A phenylalanine, one of an adjacent pair on a short helical stretch, marks one end of this site, which runs across a strand to loops near the target's N-terminus. The target is a 25S rRNA (uridine-N(3))-methyltransferase BMT5-like domain-containing protein from Citrus, possibly just one domain of it. All structures and binding effects here are computed and await experimental confirmation.

Target sequence: METETEKWSNHYSSKQRILLVGEGDFSFSLCLAREFGFAHNMVATCLDTQETIANKYSNAVDNVRELEERGCLVFYGVDAMQMSQHFFLRTHKFDRVIYNFPHVGFIFRENSYCQIQLNKELVKGFLRNAKLLLKEENGEIHVTHKEGDPYNKWELVKKAEKIGLTLQEVVPFCKQDYPGYDNKRAQGYLSDAPFHIGDSSTYKFRLFPQNGK

Starting binder: NREKRKLRRKLQDLQKHLQQVQEIIAAIEEYLASNGDSPEAKQYRHQLRLQKRRLQKVMRAIEEVRRKLSQ

The predicted pose of the binder on its target:
Amino acid sequence: METETEKWSNHYSSKQRILLVGEGDFSFSLCLAREFGFAHNMVATCLDTQETIANKYSNAVDNVRELEERGCLVFYGVDAMQMSQHFFLRTHKFDRVIYNFPHVGFIFRENSYCQIQLNKELVKGFLRNAKLLLKEENGEIHVTHKEGDPYNKWELVKKAEKIGLTLQEVVPFCKQDYPGYDNKRAQGYLSDAPFHIGDSSTYKFRLFPQNGK
Amino acid sequence: NREKRKLRRKLQDLQKHLQQVQEIIAAIEEYLASNGDSPEAKQYRHQLRLQKRRLQKVMRAIEEVRRKLSQ
């Protein structure tokens, strides 16, 4: 509480009201909170119950404890496809809504029609809900998404544009920009396959484009 | 004068933070009044406890800044 200085972690500022959606072990949220020092403007959420997260990720309990000690509000059981109806979130507007690597889980093979359709429905539902939680003038939705086949078939940009969001920017995702983010767990799908930083990008969407073009 | 301007800015930031914490507490209390038996209530009682502790910390910080400004 002693510092008033705005702190930055890449695209994010300690002064922004930030909603993090679909956290797993909360290591990305914690990375931001550590850089900011105090996380009073952050709300971090995940789909799983607290019990499930504790069983699924050995480090999640400690990560959430530190997040909460830094002032971050943590909610469990928040469905990205329905979160605009959540009792707390529905009354708030955010400068940033962040969803890294949205994914329904591996129900079918990643390149199968059924898996792609399930992931497309997740992204569609997330975008509809996130749009309702944005501050009108400066709000941005950030989705970090893999490039190439079959991820291009999710049609992320087309789905966003269909509901009135505008693609403002696409930037390469670099895991090294986020110290402490557990890239090994995010890359569990990279057993013998190469994973390069250029394989993923952060897509930034706005209701009202800043460039006007 | 420079120190007093810095303290007044800090006070303004603390007052905004105080209001935010009070709004969170009110929202959770309203939810729990109608949903105290829900499976989710345990997590919200936990959050309420955390926010009440933060309220006390922010109020103490405000008093400290006000004391320095009165000198």

The 71-residue minibinder meets the target with two helices. The first runs from the target's N-terminus past His40 to Phe87 and Phe88, while the second lies along the target's Glu68 and its strand from Leu73 to Tyr76. Each round edits the parent sequence, the best binder so far, and is compared with it.

Round 1 puts lysine in place of Arg9, valine in place of Gln43, tyrosine in place of His46 and serine in place of Gln51. Gln43 hydrogen-bonds to the target's Tyr76 backbone and His46 to its Glu68; the others contribute little contact. For this variant, predicted binding strength shrinks sharply, and no reliable pose emerges. Losing those polar anchors may be responsible, since valine's side chain cannot hydrogen-bond.

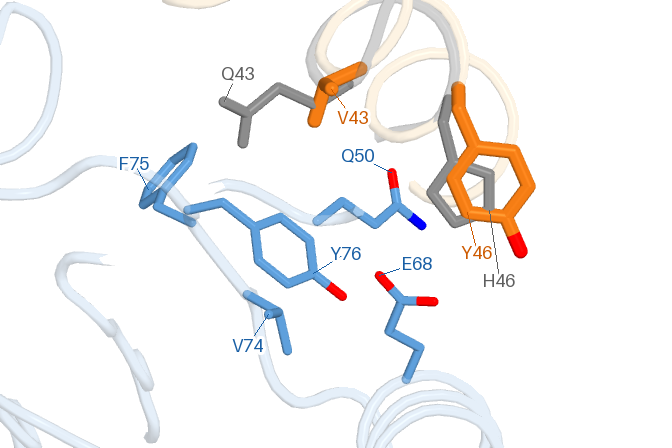
Valine 43 and tyrosine 46, overlaid on the earlier pose near target Glu68 and Tyr76, with old side chains gray, new ones orange and target residues blue. These views use one predicted model apiece and draw its polar contacts as dashes; a bond that most other predictions lack is treated as absent in the text.

Round 2 tries proline in place of Tyr31, which rests on the target's Phe87. The predicted effect is that binding gets neither stronger nor weaker, so the parent sequence stays. Proline still meets Phe87, and binder Ala27 picks up target Phe88, suggesting that an aromatic ring is optional here.

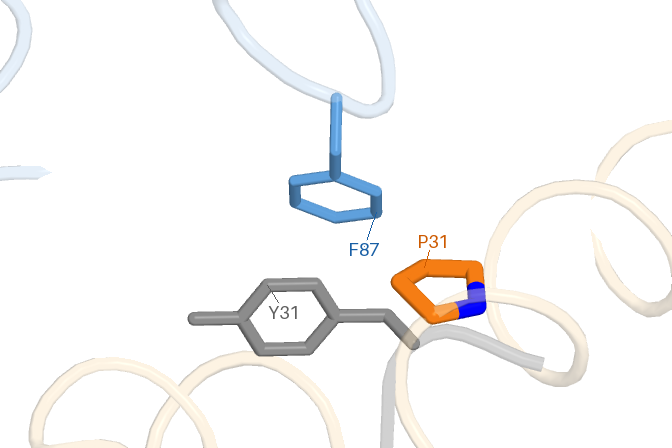
Proline in place of Tyr31, beside target Phe87.

Round 3 brings histidine in place of Lys10, phenylalanine in place of Gln43, glutamate in place of Tyr44 and leucine in place of Arg54. Lys10 grazes the target's Met1, Gln43 holds its Tyr76, Tyr44 contacts its Phe75, His86 and Phe87, and Arg54 lies against its Gly71. The variant's predicted affinity decreases greatly, and its placement is uncertain. A charge facing aromatic rings and the removal of Gln43 are both plausible causes.

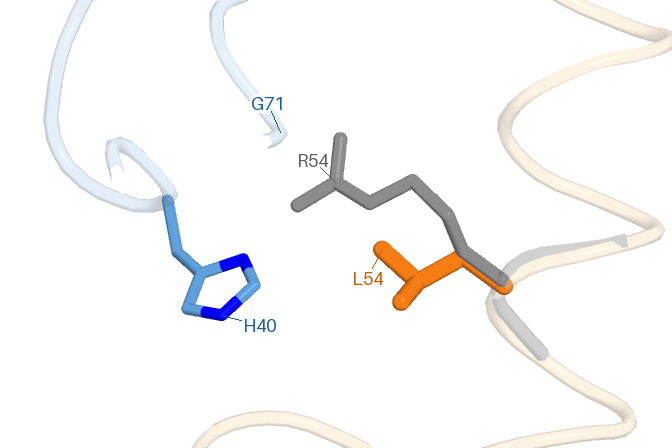
Leucine in place of Arg54, overlaid on the earlier pose near target His40 and Gly71.

Round 4 has lysine in place of Asp13, leucine in place of Ile28 and leucine in place of Tyr31. Asp13 sits against the target's like-charged Glu4, and the other two are at its Phe87, Ile28 only marginally. Computed binding strength falls steeply. The binder adopts a different pose, with both leucines on target Phe108 and Lys13 lacking a steady partner, so this says little about charge pairing at Glu4.

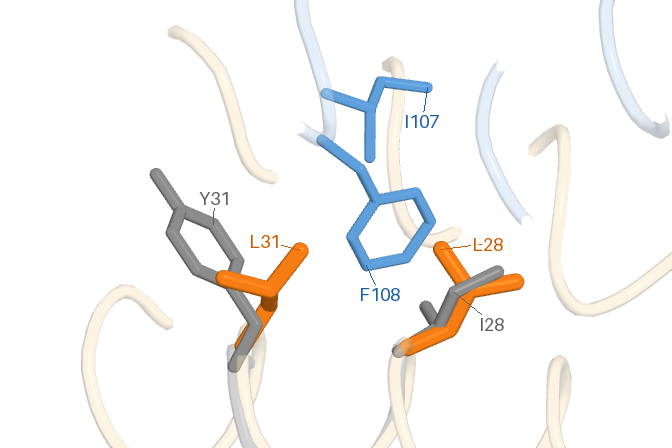
Leucines 28 and 31 near target Ile107 and Phe108, with the old binder overlaid on the new pose.

Round 5 combines lysine in place of Arg9, proline in place of Lys10, leucine in place of Ala27 and glutamate in place of Gln43. Only Gln43, at the target's Tyr76, has substantial contact. The expected effect is much weaker binding, with no dependable pose. Glutamate lacks glutamine's hydrogen-bond donor, and proline may disrupt the first helix.

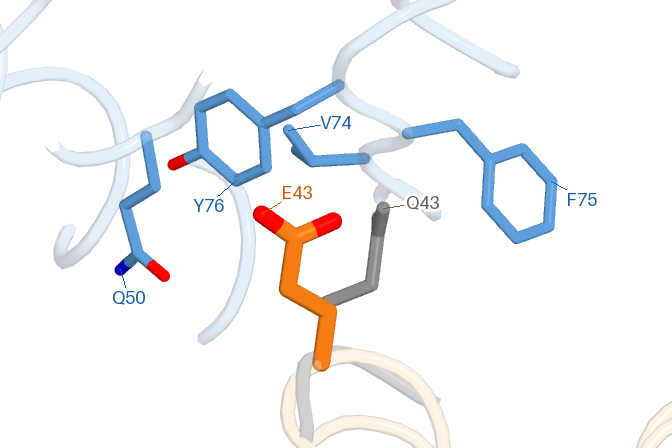
Glutamate in place of Gln43, overlaid on the earlier pose near target Val74, Phe75 and Tyr76.

Round 6 uses asparagine in place of Lys6, threonine in place of Lys10, phenylalanine in place of Leu14 and glutamate in place of Leu50. The lysines hardly engage, while Leu14 leans on the target's Met1 and Leu50 on its Glu68. Predicted affinity decreases. Phe14 only brushes target Glu2, Glu50 finds no steady partner, and binder residues 43, 44 and 47 lose hydrogen bonds. Repulsion between Glu50 and the target's Glu68 may contribute.

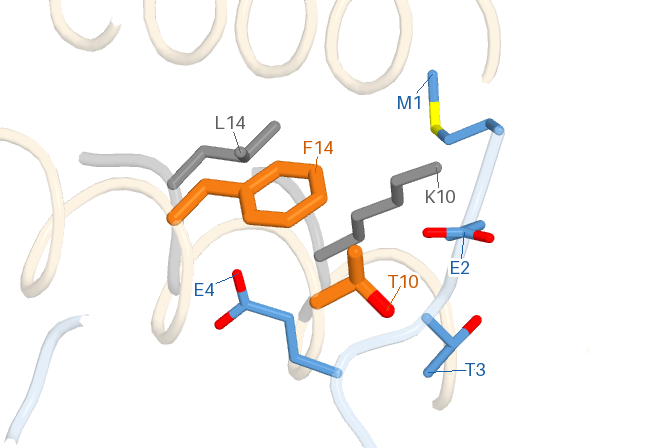
Threonine in place of Lys10 and phenylalanine in place of Leu14, near target Met1 through Glu4.

Round 7 tests methionine in place of Asp13, the neighbor of the target's Glu4. For this variant, modelled binding strength shrinks. Methionine touches target Thr3 and Glu4 and removes the like-charge pairing, so the contacts do not explain the loss.

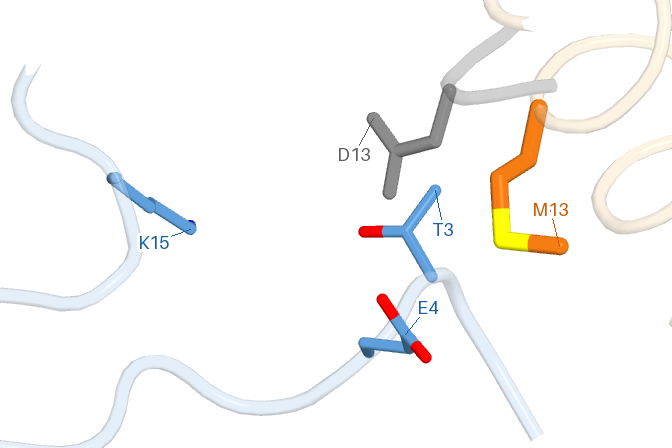
Methionine in place of Asp13, near target Thr3, Glu4 and Lys15.

Round 8 puts histidine in place of Gln47, which touches the target's Leu73 and hydrogen-bonds to its Glu68 and Val74 backbone. The predicted effect is stronger binding, and this variant becomes the parent sequence. Histidine keeps the backbone bond and spreads over target Leu73, Val74 and Phe75. Its flat ring probably covers the strand well enough to offset the lost Glu68 bond and some contacts lost at binder Tyr44 and Arg54.

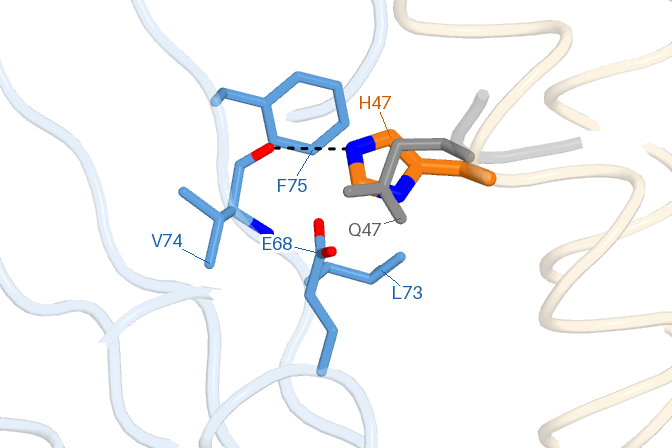
Histidine in place of Gln47, with target Glu68, Leu73, Val74 and Phe75.

Round 9 tries arginine in place of Lys10, which now lies against the target's Thr3. Predicted affinity is maintained, and the edit is not kept. Arginine merely skims the target's N-terminal residues, apparently too loosely to matter.

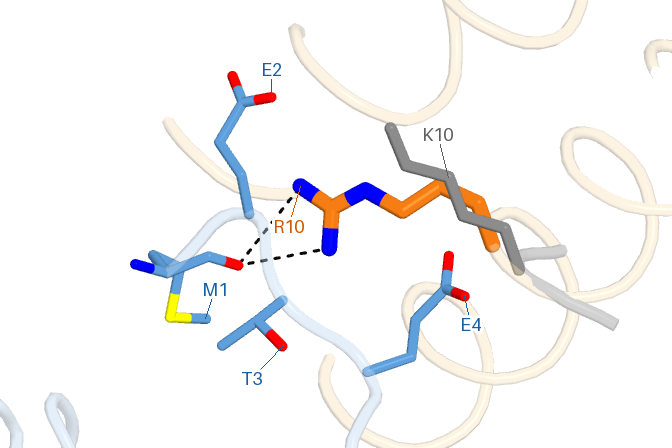
Arginine in place of Lys10, near target Met1 through Glu4.

Round 10 brings methionine in place of Tyr44, isoleucine in place of His47 and serine in place of Arg54. Tyr44 covers the target's Phe75 and Phe88, His47 holds its strand, and Arg54 grazes the region around its Gly71. Computed binding strength persists, leaving the parent sequence unchanged. Both new hydrophobic side chains reach target Phe75, and Ser54 has no steady contact. Binder Gln43 shifts its backbone bond from target Tyr76 to Val74, perhaps compensating for the one isoleucine cannot make.

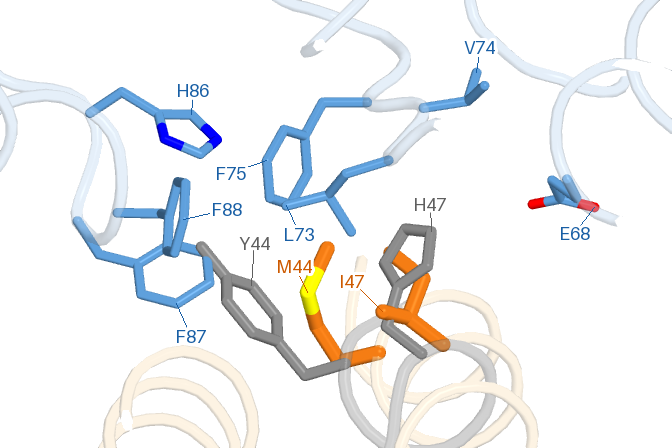
Isoleucine in place of His47 and methionine in place of Tyr44, near target Leu73, Val74, Phe75 and Phe87.

Round 11 has lysine in place of Gln20, phenylalanine in place of Tyr31 and arginine in place of Leu50. Gln20 hydrogen-bonds to the target's His40 backbone and Asn41, Tyr31 meets its Phe87, and Leu50 its Glu68. The modelled effect is far weaker binding. Lys20 keeps only the Asn41 bond, and binder Gln43 packs less against target Tyr76. However, Phe31 retains its contact and Arg50 adds a bond to the Glu68 backbone, so the size of the drop is unexplained.

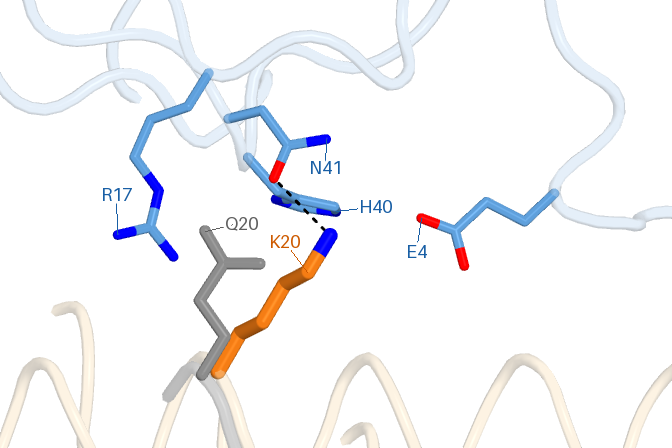
Lysine in place of Gln20, near target His40 and Asn41.

Round 12 combines isoleucine in place of Glu3, arginine in place of Lys6, phenylalanine in place of Asp13 and asparagine in place of Leu50. The first two have no steady partners, Asp13 grazes the target's N-terminal region, and Leu50 rests on its Glu68. Predicted affinity increases, and all four edits carry forward. Phe13 spans target Glu2, Thr3, Glu4, Phe38 and His40, binder Arg9 settles against Glu4, and Asn50 only brushes Glu68. The ring's broad coverage is a plausible source of the gain, though it is not tested alone.

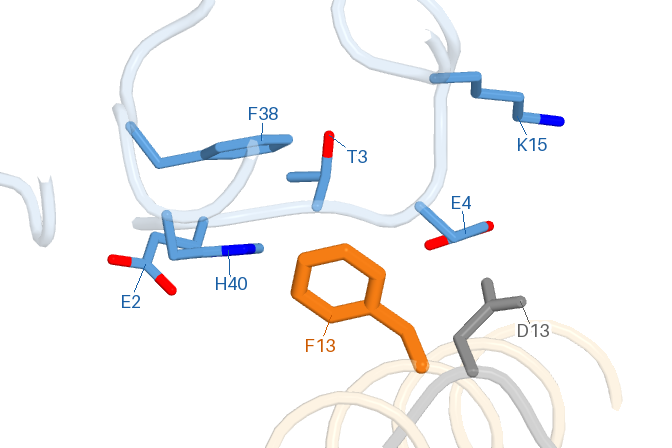
Phenylalanine in place of Asp13, among target Glu2, Thr3, Glu4, Phe38 and His40.

Round 13 uses lysine in place of Arg9, methionine in place of Phe13, glutamine in place of Glu30 and threonine in place of Gln43. Arg9 forms a salt bridge with the target's Glu4 beside the patch under Phe13, Glu30 touches its Phe87, and Gln43 holds its Tyr76. Predicted binding strength shrinks drastically, and the pose cannot be trusted. Disturbing both ends of the interface may be too much, and threonine may be too short to reach the strand.

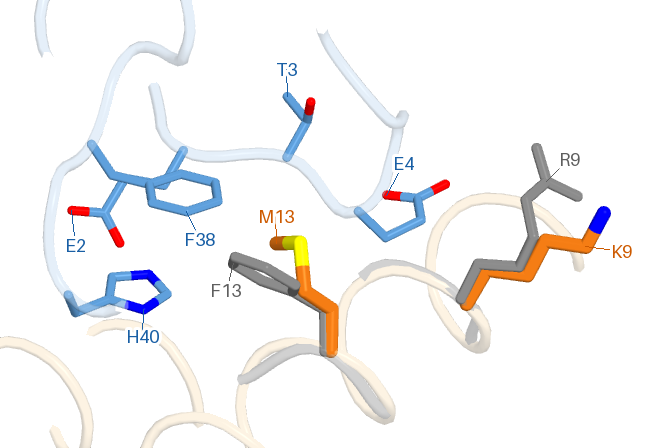
Methionine 13 and lysine 9, overlaid on the earlier pose near target Glu4, Phe38 and His40.

Round 14 puts glycine in place of Arg9, tyrosine in place of Phe13, isoleucine in place of Ala27 and methionine in place of Tyr44. The first pair engages the target's Glu4 region, Ala27 grazes its Phe87, and Tyr44 covers its Phe75. The expected effect is much weaker binding. Ile27 and Met44 add packing on the target's phenylalanine pair, but the salt bridge disappears and Tyr13 leaves Phe38 and His40 while bonding to the Thr3 backbone. Those losses, along with glycine's poor helix propensity, may outweigh the additions.

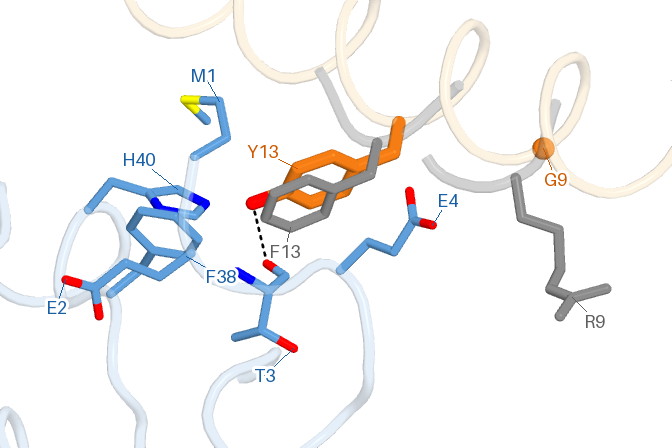
Tyrosine in place of Phe13 and glycine in place of Arg9, near target Thr3, Glu4, Phe38 and His40.

Round 15 brings aspartate in place of Phe13, arginine in place of His17 and asparagine in place of Asp37. Phe13 and His17 both touch the target's His40, while Asp37 sits in a loop without steady target contact. Predicted affinity decreases. Arg17 keeps His40 and forms a salt bridge with target Glu4, but Asp13 makes only glancing contact. The new ion pair seemingly cannot replace the ring's packing.

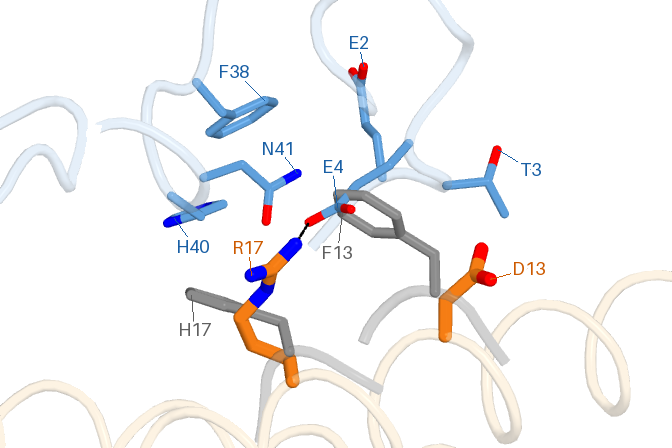
Aspartate in place of Phe13 and arginine in place of His17, near target Glu4, Phe38 and His40.

Round 16 has glutamine in place of Lys10, glycine in place of Phe13 and alanine in place of Gln43. Lys10 is peripheral, Phe13 covers the target's Glu4, Phe38 and His40, and Gln43 grips its Tyr76. Computed binding strength drops steeply, with no credible pose. Stripping two well-engaged side chains probably leaves too little to hold the binder.

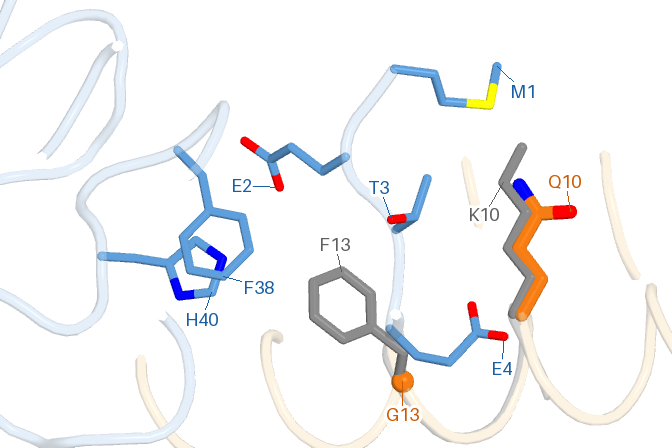
Glycine 13 and glutamine 10, overlaid on the earlier pose near target Glu4, Phe38 and His40.

Round 17 combines asparagine in place of Arg9, histidine in place of Gln20, serine in place of Ala27 and methionine in place of Tyr44. These positions meet the target's Glu4, His40 backbone, Phe87 (lightly) and Phe75, respectively. The predicted effect is far weaker binding. His20 keeps the backbone bond and adds target Arg17, while Ser27 and Met44 reach target Phe88 and Phe87. Yet the Glu4 salt bridge goes, as does binder Gln43's bond to Tyr76, and both losses may count.

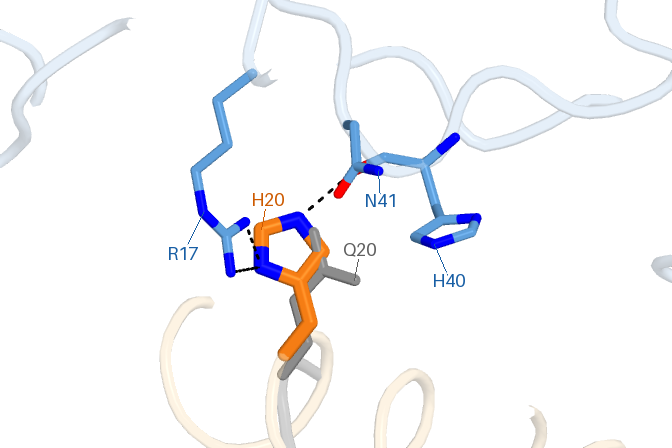
Histidine in place of Gln20, near target Arg17, His40 and Asn41.

Round 18 uses arginine in place of Lys10, asparagine in place of His47 and phenylalanine in place of Arg54. Lys10 hardly engages, His47 holds the target's strand, and Arg54 pairs with its Glu2 and bonds to its Glu69 backbone. Predicted affinity increases, and all three edits are kept. Arg10 stays peripheral, and Asn47 retains target Leu73 and the Val74 backbone bond. Phe54 nestles against target Phe38, His40, Arg70 and Gly71, while binder His17 gains contacts with Phe38 and His40 and Phe13 withdraws from them. This aromatic cluster may drive the gain, though the edits are not separated.

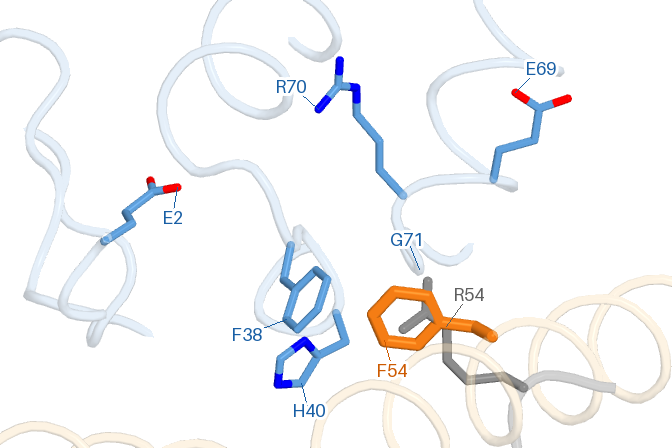
Phenylalanine in place of Arg54, among target Phe38, His40, Arg70 and Gly71.

The round 18 design is the best overall, with a confidently modelled interface and far stronger predicted binding than the start.

Final binder: NRIKRRLRRRLQFLQKHLQQVQEIIAAIEEYLASNGDSPEAKQYRHNLRNQKRFLQKVMRAIEEVRRKLSQ

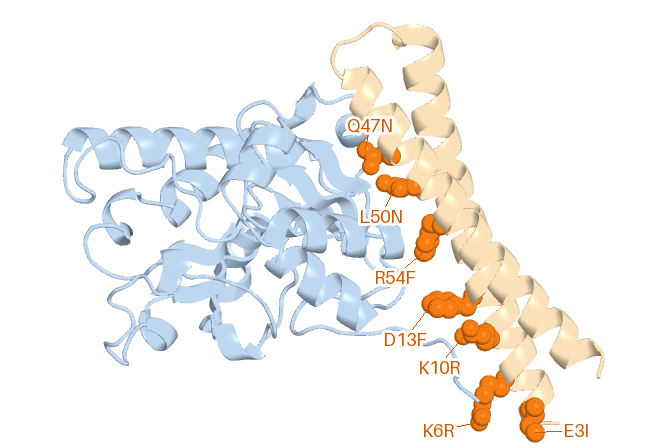
The final complex, with the target pale blue, the binder pale orange and side chains that differ from the start as orange spheres.

The predictions favor polar side chains that reach the target's exposed strand backbone. Binder Gln43 bonds to Tyr76, and every variant replacing it lacks a reliable pose, although each carries other edits. At binder position 47, histidine or asparagine bonds to target Val74 while covering Leu73, and histidine is the only edit shown to help on its own. Binder His46 and Asn50 hydrogen-bond to target Glu68, whereas variants with either charge at position 50 fare worse.

They also favor aromatic cover on the target's Phe38 and His40, supplied by binder Phe54 and His17 with Gln20 bonding alongside, and phenylalanine at position 13 against target Glu4. At the other end, binder Ile24, Ala27, Tyr31 and Tyr44 provide nonpolar packing on the target's Leu73, Phe75, Phe87 and Phe88, with some latitude at positions 31 and 44. The modelled results argue against methionine at position 13 and, less directly, against replacing Arg9 or Gln20, or putting an acid against the target's phenylalanines.